Designing a minibinder against a bacterial polyketide cyclase

The surface that the binder covered on this bacterial polyketide cyclase was largely helical: a stretch of leucines and aromatic rings running into lysine and arginine, with more polar loops alongside. Every structure and every change in binding described here was predicted by computation, and none was measured.

The target sequence: MIKSNRKASFPYPIDQVWKLVTDLSNQTWRSDLDRFEKVDESHFIEYTKEGIQTDFKVTKADLYKVWKLEFKNKNIQGTWIGTFQYQDGQTILDFTENVTVKNTLLKPFVWFYLRKQQKQYFRDLEKALCYLSV

The starting binder, 78 residues long: QEQFTEAQLERILRRFADLMWEFFADDDDDDDEEDEVFGKFIRFLVRYLNGDNDEELLEEGEEILEELEALAERRRNQ

Folding the sequences together gives this model.
């Protein structure tokens, strides 16, 4: 099992941050995706620019507190948990992914991929929040 | 009609992983050339996992590894 965690603070209202993260009808701010497909209110599919297709299920949506996903594709399965807090003008996000890799030869590449993607996710989120504030 | 083996893939994967440690150990590294080579490698892996494992794909994997090795050498000389 591979675990990846990233925590950051954003000087923006929690409702704006929550909306960007959880809006299944608009994820165009994500630079890693080629396509985002909402299937229904708890199910969506991500297609990355490298050609990776992953099925996601929303397993918890506790408004402004917790966003939990389960995901899988041919090669991996796992969970994504985001926790949100607002303190002193800052929205604090703590994102954790836990991934089981079906083909063990892929473990180091999945580890590198997850780290790069989390870093890019936070960069994209910051840019989107900045754009909305103008 | 020659297909490459799991052992040949494992060799490429292990060497690529070793070289990538040199690039990703530095969190401030945001090099577009390195990201491009990593993207090529991910697309190579996706093709292999979808059942494409002919000699042409093996050659592509070796070429991508050579690109990464060249990047590593240039980085070590800076």
């Amino acid at each position: 099992m591979i675990k990846s965690n990233r925590k950051a603070s954003f000087p923006y209202p929690i409702d704006q941050v929550w909306k960007l993260v959880t809006d299944l009808s608009n994820q165009t701010w994500r630079s890693d995706l080629d396509r985002f497909e909402k299937v229904d209110e708890s199910h969506f599919i991500e297609y990355t620019k490298e050609g990776i297709q992953t099925d996601f299920k929303v397993t918890k949506a506790d408004l402004y507190k917790v966003w939990k996903l389960e995901f899988k594709n041919k090669n991996i399965q796992g969970t994504w948990i985001g926790t949100f807090q607002y303190q002193d003008g800052q929205t604090i996000l703590d994102f954790t992914e836990n991934v089981t890799v079906k083909n063990t030869l892929l473990k180091p590449f999945v580890w590198f991929y997850l780290r790069k993607q989390q870093k890019q996710y936070f960069r994209d989120l910051e840019k989107a929040l900045c754009y909305l504030s103008v | 009609q020659e297909q490459f083996t799991e052992a040949q893939l494992e060799r490429i994967l292990r060497r690529f992983a070793d070289l990538m440690w040199e690039f990703f150990a530095d969190d401030d590294d945001d090099d577009d050339e390195e990201d491009e080579v990593f993207g090529k490698f991910i697309r190579f892996l996706v093709r292999y996992l979808n059942g494409d494992n002919d000699e042409e794909l093996l050659e592509e994997g070796e070429e991508i590894l050579e690109e990464l090795e060249a990047l590593a050498e240039r980085r070590r000389n800076q």

At the outset, the binder's first helix laid Glu10, Leu13, Phe16, Ala17 and Met20 along target Leu105, Pro108, Phe109 and Phe112. Its second helix set Phe38, Phe41, Leu45 and Leu49 against the same hydrophobic stretch, while binder Asp27 and Asp35 formed salt bridges with target Arg115 and Lys116, respectively. Each trial edited the running best, initially this design, and only improvements were carried forward.

Trial 1. With Leu13Ile+Phe38His, the predicted affinity for the target fell. Binder Ile13 kept leucine's partners, target Leu105 and Phe109. But where Phe38 had nestled against target Phe112, Tyr113 and Lys116, the smaller, more polar histidine only grazed Lys116. That loss seemed the likelier cause, although the edits were not separated.

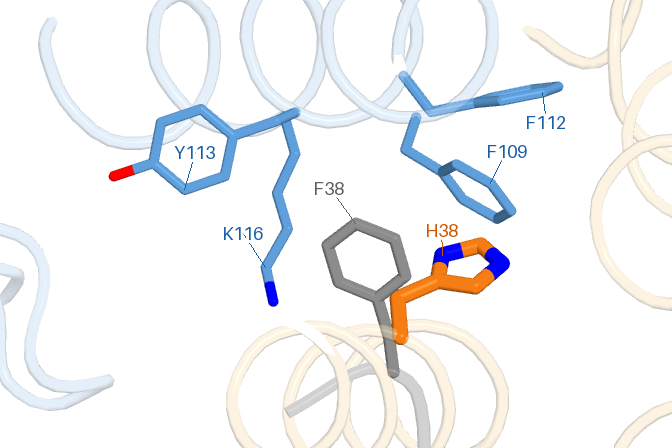
Phe38His, with the old side chain in gray, the new one in orange, and target Phe109, Phe112, Tyr113 and Lys116 in blue. Dashes in these pictures mark polar contacts in a single prediction; the description keeps to bonds found in a majority of the models.

Trial 2. What was modeled next was Leu13Lys, and it appeared to impair binding severely. The leucine had rested on target Leu105 and Phe109; with lysine, the binder could not be placed reliably. Presumably this oily patch offered nothing to compensate a charge for losing its surrounding water.

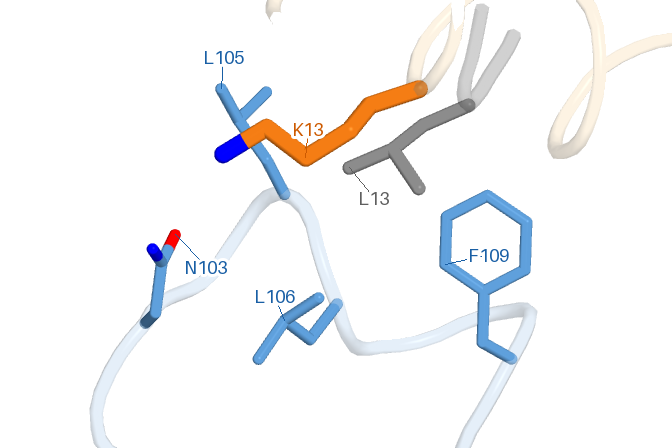
Leu13Lys beside target Leu105, Leu106 and Phe109.

Trial 3. The computation for Gly39Ser gave tighter binding. Glycine, in the second helix, had hardly reached target Glu50, whereas serine hydrogen-bonded to it. A small hydroxyl group suits such an acidic neighbor, and the bond apparently outweighed binder Phe24 easing away from target Phe112. The edit joined the running best.

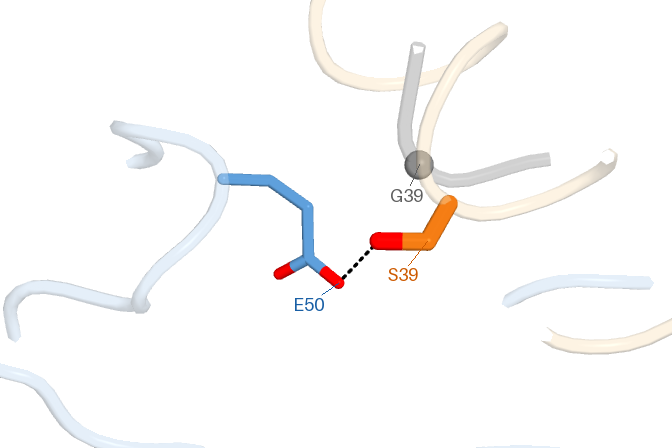
Gly39Ser next to target Glu50.

Trial 4. The Leu13Ile+Leu45Asn variant was predicted to bind more loosely than the running best. Ile13 kept its contacts and added target Leu106, but Asn45 only skimmed target Leu106 and Phe109, which leucine had covered. A polar amide was probably a poor substitute on that nonpolar surface, though Ile13 may have shared the blame.

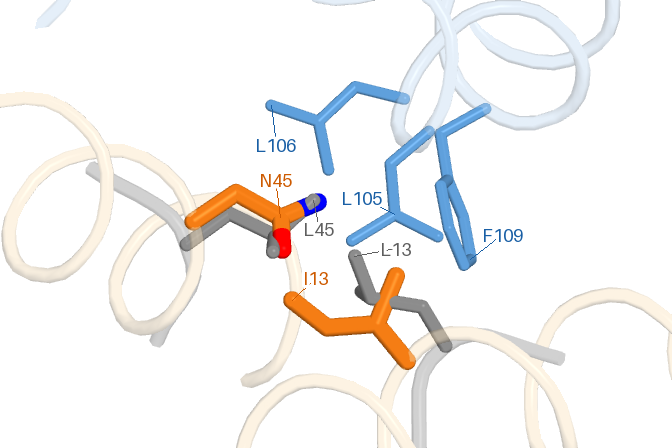
Leu13Ile+Leu45Asn with target Leu105, Leu106 and Phe109.

Trial 5. With Val46Pro, the computed affinity dropped steeply. Valine had leaned on target Gly51 and Ile52, and the proline variant yielded no trustworthy arrangement of the complex. Proline lacks the backbone hydrogen that a helix needs, so it plausibly distorted the binder's second helix.

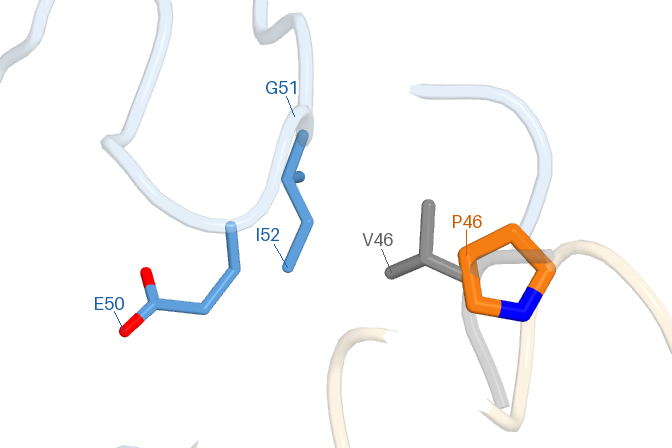
Val46Pro near target Glu50, Gly51 and Ile52.

Trial 6. Here the model was of Met20Ile+Trp21Phe, and binding appeared essentially unaffected. In the first helix, Ile20 touched target Phe109 as well as methionine's partner, Phe112, while Phe21 gave up tryptophan's hold on target Trp111 and Phe112. Binder Ala25 picked up Trp111. Gains and losses may have canceled, and neither edit was kept.

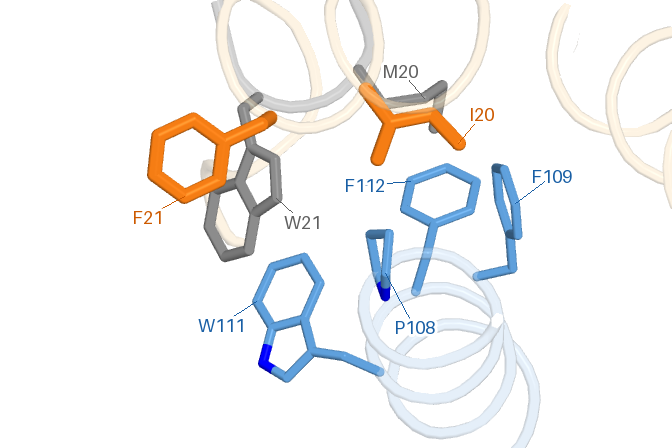
Met20Ile+Trp21Phe with target Phe109, Trp111 and Phe112.

Trial 7. For Ile42Lys+Arg43Pro, the computed binding was much weaker. Both original residues had lain against target Glu50, with Ile42 also meeting target Tyr113. The variant's position was too uncertain to read contacts from. A proline within the second helix, a charge replacing a hydrophobic side chain, or both could have been responsible.

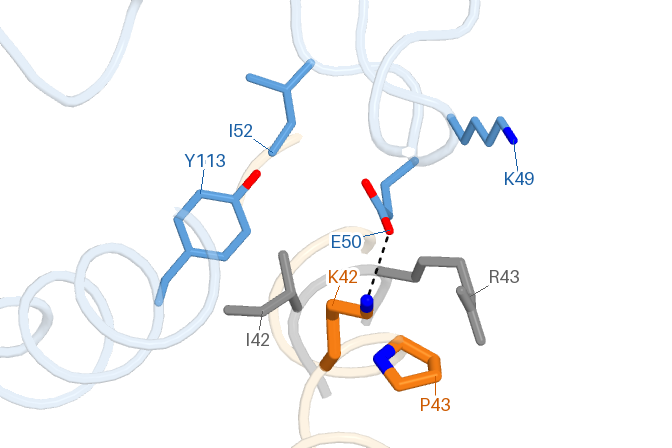
Ile42Lys+Arg43Pro near target Lys49, Glu50, Ile52 and Tyr113.

Trial 8. Leu45Ser+Leu49Lys gave a binder expected to be far looser than the running best. Both leucines had covered target Leu106, and Leu45 had also met target Phe109. No dependable structure of the complex emerged, suggesting that this end of the second helix needed some hydrophobic surface.

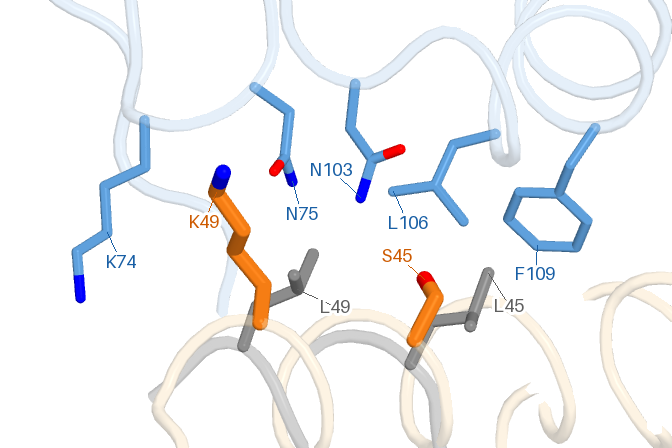
Leu45Ser+Leu49Lys with target Lys74, Asn75, Leu106 and Phe109.

Trial 9. With Glu10Leu+Phe24Ile, the modeled affinity declined. Leu10 met target Leu105 just as glutamate had. In the binder's loop, Ile24 settled against target Trp111 and Phe112, where phenylalanine had only brushed the latter. However, binder Trp21 lost Phe112, and binder Asp30 lost its salt bridge to target Lys119, so the new packing may have come at the neighbors' expense.

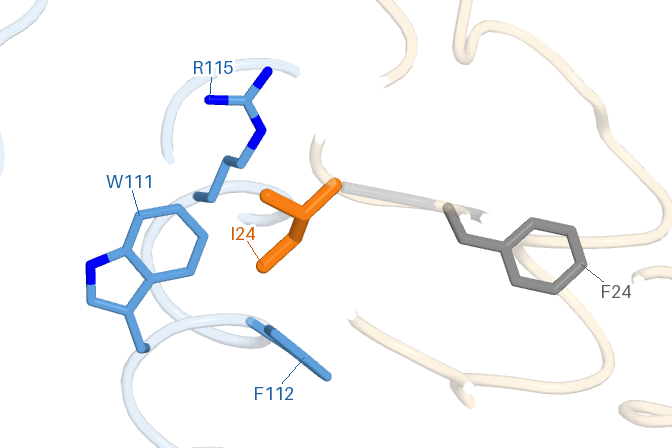
Phe24Ile, with the old binder overlaid on the new pose, near target Trp111, Phe112 and Arg115.

Trial 10. What was modeled in this case was Asp35Asn, and it appeared to enhance binding greatly. At this second-helix position, a salt bridge to target Lys116 became a hydrogen bond. That exchange alone hardly explained the gain. Perhaps removing a charge from a very acidic stretch of the binder eased internal repulsion while preserving the contact. The edit was carried forward with Gly39Ser.

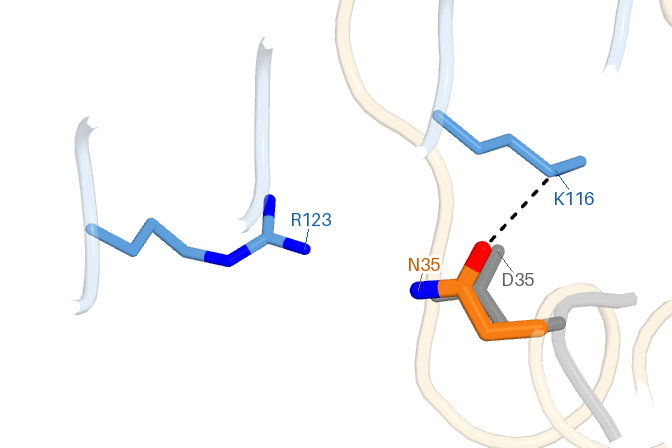
Asp35Asn beside target Lys116 and Arg123.

Trial 11. The calculation for Met20Phe+Phe24Tyr returned far weaker binding. Phe20 kept target Phe112 and added Phe109, while Tyr24 traded a backbone hydrogen bond to target Arg115 for packing against Trp111, Phe112 and Arg115. Meanwhile binder Ala25 lost Phe112, and binder Asp30 lost its salt bridges to target Lys116 and Lys119. The added bulk may have displaced the loop.

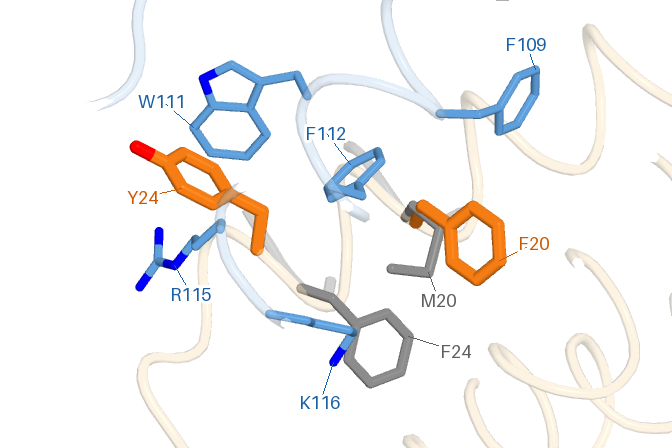
Met20Phe+Phe24Tyr among target Phe109, Trp111, Phe112 and Arg115.

Trial 12. Leu13Val+Val46Glu left the binder with a looser predicted hold than the running best. The shorter Val13 touched target Leu106 instead of Phe109, and binder Ala17 lost Phe109 too. Glu46 pressed on target Ile52, which valine had only skimmed. Either thinner coverage of Phe109 or an acid placed near target Glu50 could have been the cost.

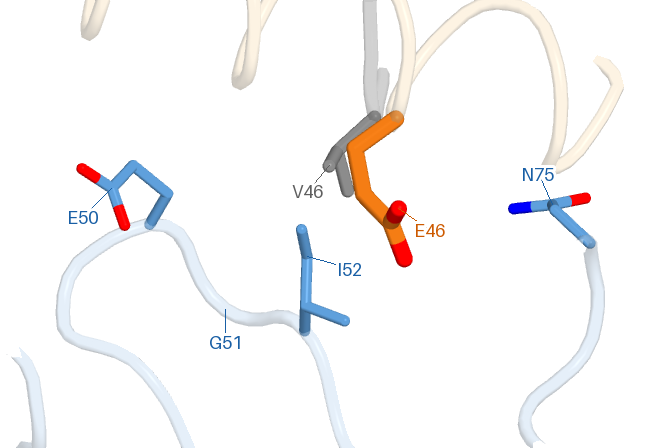
Val46Glu near target Glu50, Gly51, Ile52 and Asn75.

Trial 13. With Ala17Gly+Ser39Asn, the predicted affinity fell sharply. Alanine's methyl group had fitted against target Pro108 and Phe109, and glycine, which also favors helices less, made no lasting contact. Asn39 failed to keep serine's hydrogen bond to target Glu50. Each edit removed an interaction, so either might have driven the result.

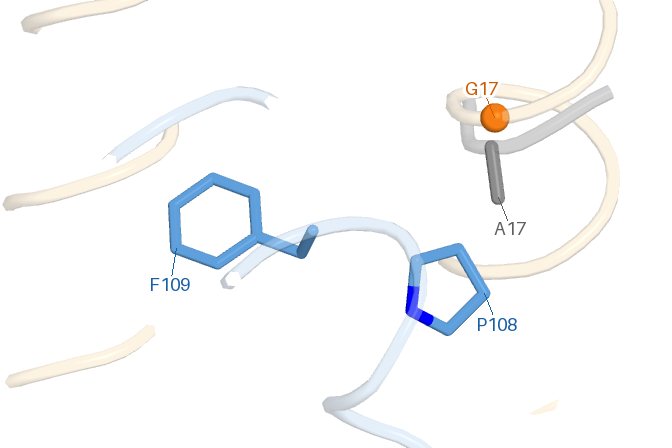
Ala17Gly opposite target Pro108 and Phe109.

Trial 14. Phe38Leu was modeled on its own, and it appeared to impair binding badly. Leucine retained target Lys116 but lost Phe112 and Tyr113, and the salt bridges from binder Asp30 to target Lys116 and Lys119 disappeared. Taken with the earlier histidine, this suggested that the site needed a large, nonpolar ring.

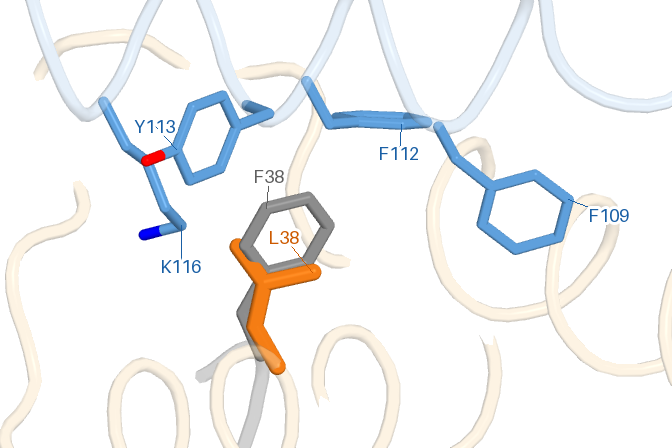
Phe38Leu among target Phe109, Phe112, Tyr113 and Lys116.

Trial 15. For Phe41Glu+Leu45Asp, the computation showed greatly weakened binding. Glu41 scarcely reached target Phe109, the ring that phenylalanine had rested on. Asp45 still touched target Leu106 and Phe109, but a contact need not be favorable: holding carboxylates against nonpolar side chains probably carried a heavy penalty.

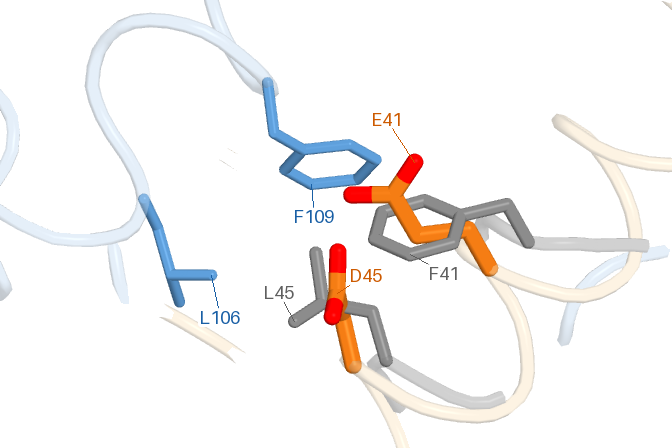
Phe41Glu+Leu45Asp beside target Leu106 and Phe109.

Trial 16. The Leu68Phe binder was predicted to be looser than the running best. Neither side chain at this third-helix position made sustained contact with the target, so the contacts offered no explanation. The larger ring might have disturbed the binder's own packing.

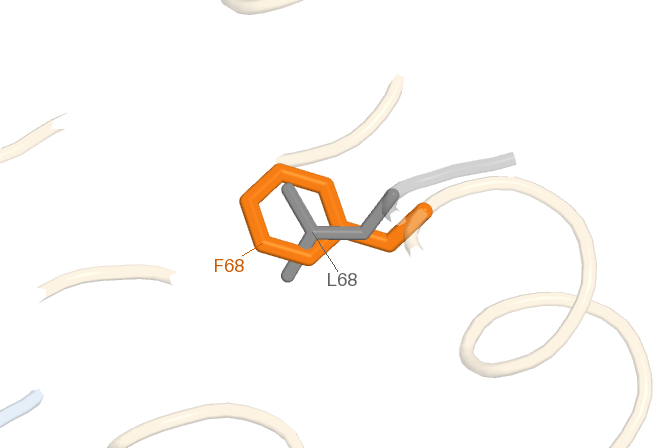
Leu68Phe, with no target residue near enough to be drawn.

Trial 17. With Ala25Gly, the expected affinity went down. This loop residue gained a backbone hydrogen bond to target Arg115 but surrendered its packing against target Phe112, and binder Leu45 lost target Leu106. The methyl group, and perhaps a less flexible loop, seemed worth more than the new bond.

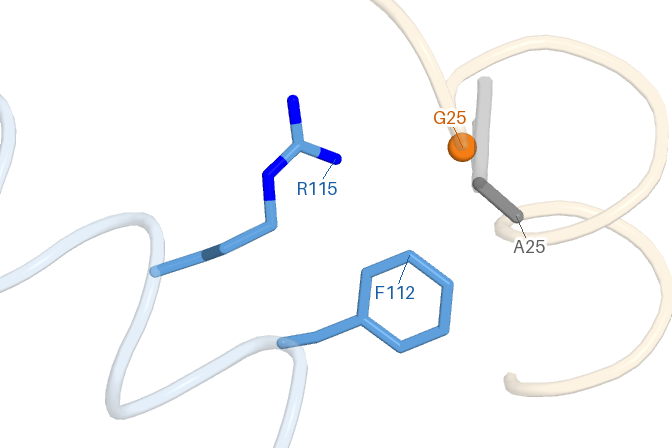
Ala25Gly near target Phe112 and Arg115.

Trial 18. What was modeled here was Phe24Tyr alone, and it appeared to impair binding. Tyrosine lay against target Phe112, and the backbone hydrogen bond to target Arg115 was gone. Binder Ala17, Ala25 and Asp30 lost target Phe109, Phe112 and Lys116, respectively, which may have outweighed contacts gained elsewhere. The milder setback than in trial 11 implied that Met20Phe had added to the damage there.

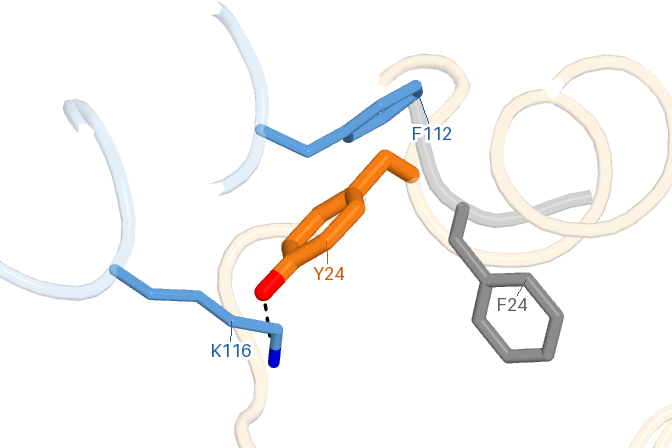
Phe24Tyr beside target Phe112 and Lys116.

Trial 19. The computation for Leu49Thr+Glu63Arg gave tighter binding, and both edits were kept. Leucine had rested on target Leu106, whereas threonine only brushed target Lys74, Asn75 and Leu106. Position 63, in the third helix, had no persistent target contact before or after. The contacts left the gain unexplained; threonine may have suited the partly polar rim, or arginine may have improved the acidic binder's charge balance.

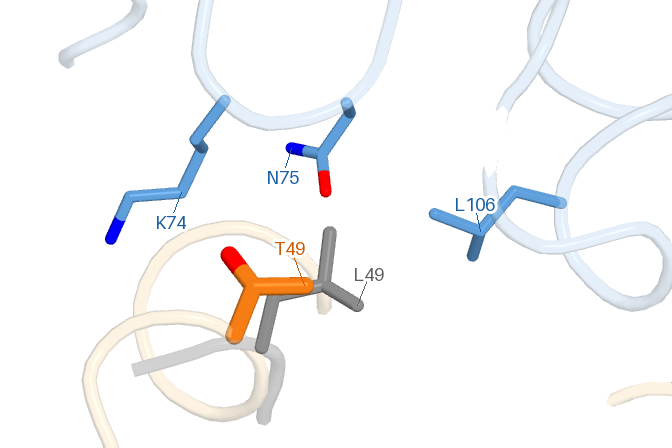
Leu49Thr near target Lys74, Asn75 and Leu106.

The best design overall carried Asp35Asn+Gly39Ser+Leu49Thr+Glu63Arg. It was predicted to bind far more tightly than the starting binder, and its interface was modeled with confidence.

Its sequence: QEQFTEAQLERILRRFADLMWEFFADDDDDDDEENEVFSKFIRFLVRYTNGDNDEELLEEGERILEELEALAERRRNQ

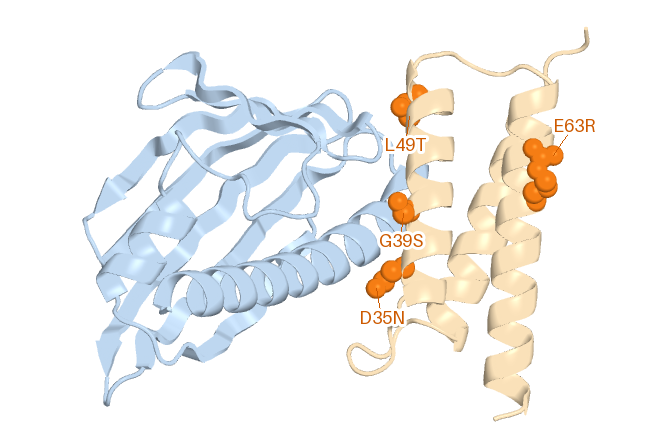
The whole final complex, with the target in pale blue, the binder in pale orange, and side chains that differ from the start as orange spheres.

So what did this target want from a binder? The predictions favored a hydrophobic face over target Leu105, Leu106, Pro108, Phe109, Phe112 and Tyr113. On the binder, that meant phenylalanine at 38, leucine at 13 and a small alanine at 25. Ala17, Phe41 and Leu45 appeared to belong with them, although those were changed only in paired edits.

Around that face, the predictions favored small or neutral polar side chains: serine at 39 for target Glu50, and asparagine at 35 for target Lys116. Binder Asp27 and Asp30 stayed acidic, pairing with the basic patch around target Arg115, Lys116 and Lys119. Threonine at 49 and arginine at 63 were supported only as a pair.

The predictions argued against charged or polar groups in the middle of the hydrophobic face, proline in the second helix, glycine in place of contacting alanines, and tyrosine at 24. New packing near the binder's loop repeatedly came with losses next door, so the favored designs refined the polar rim and left the hydrophobic center intact.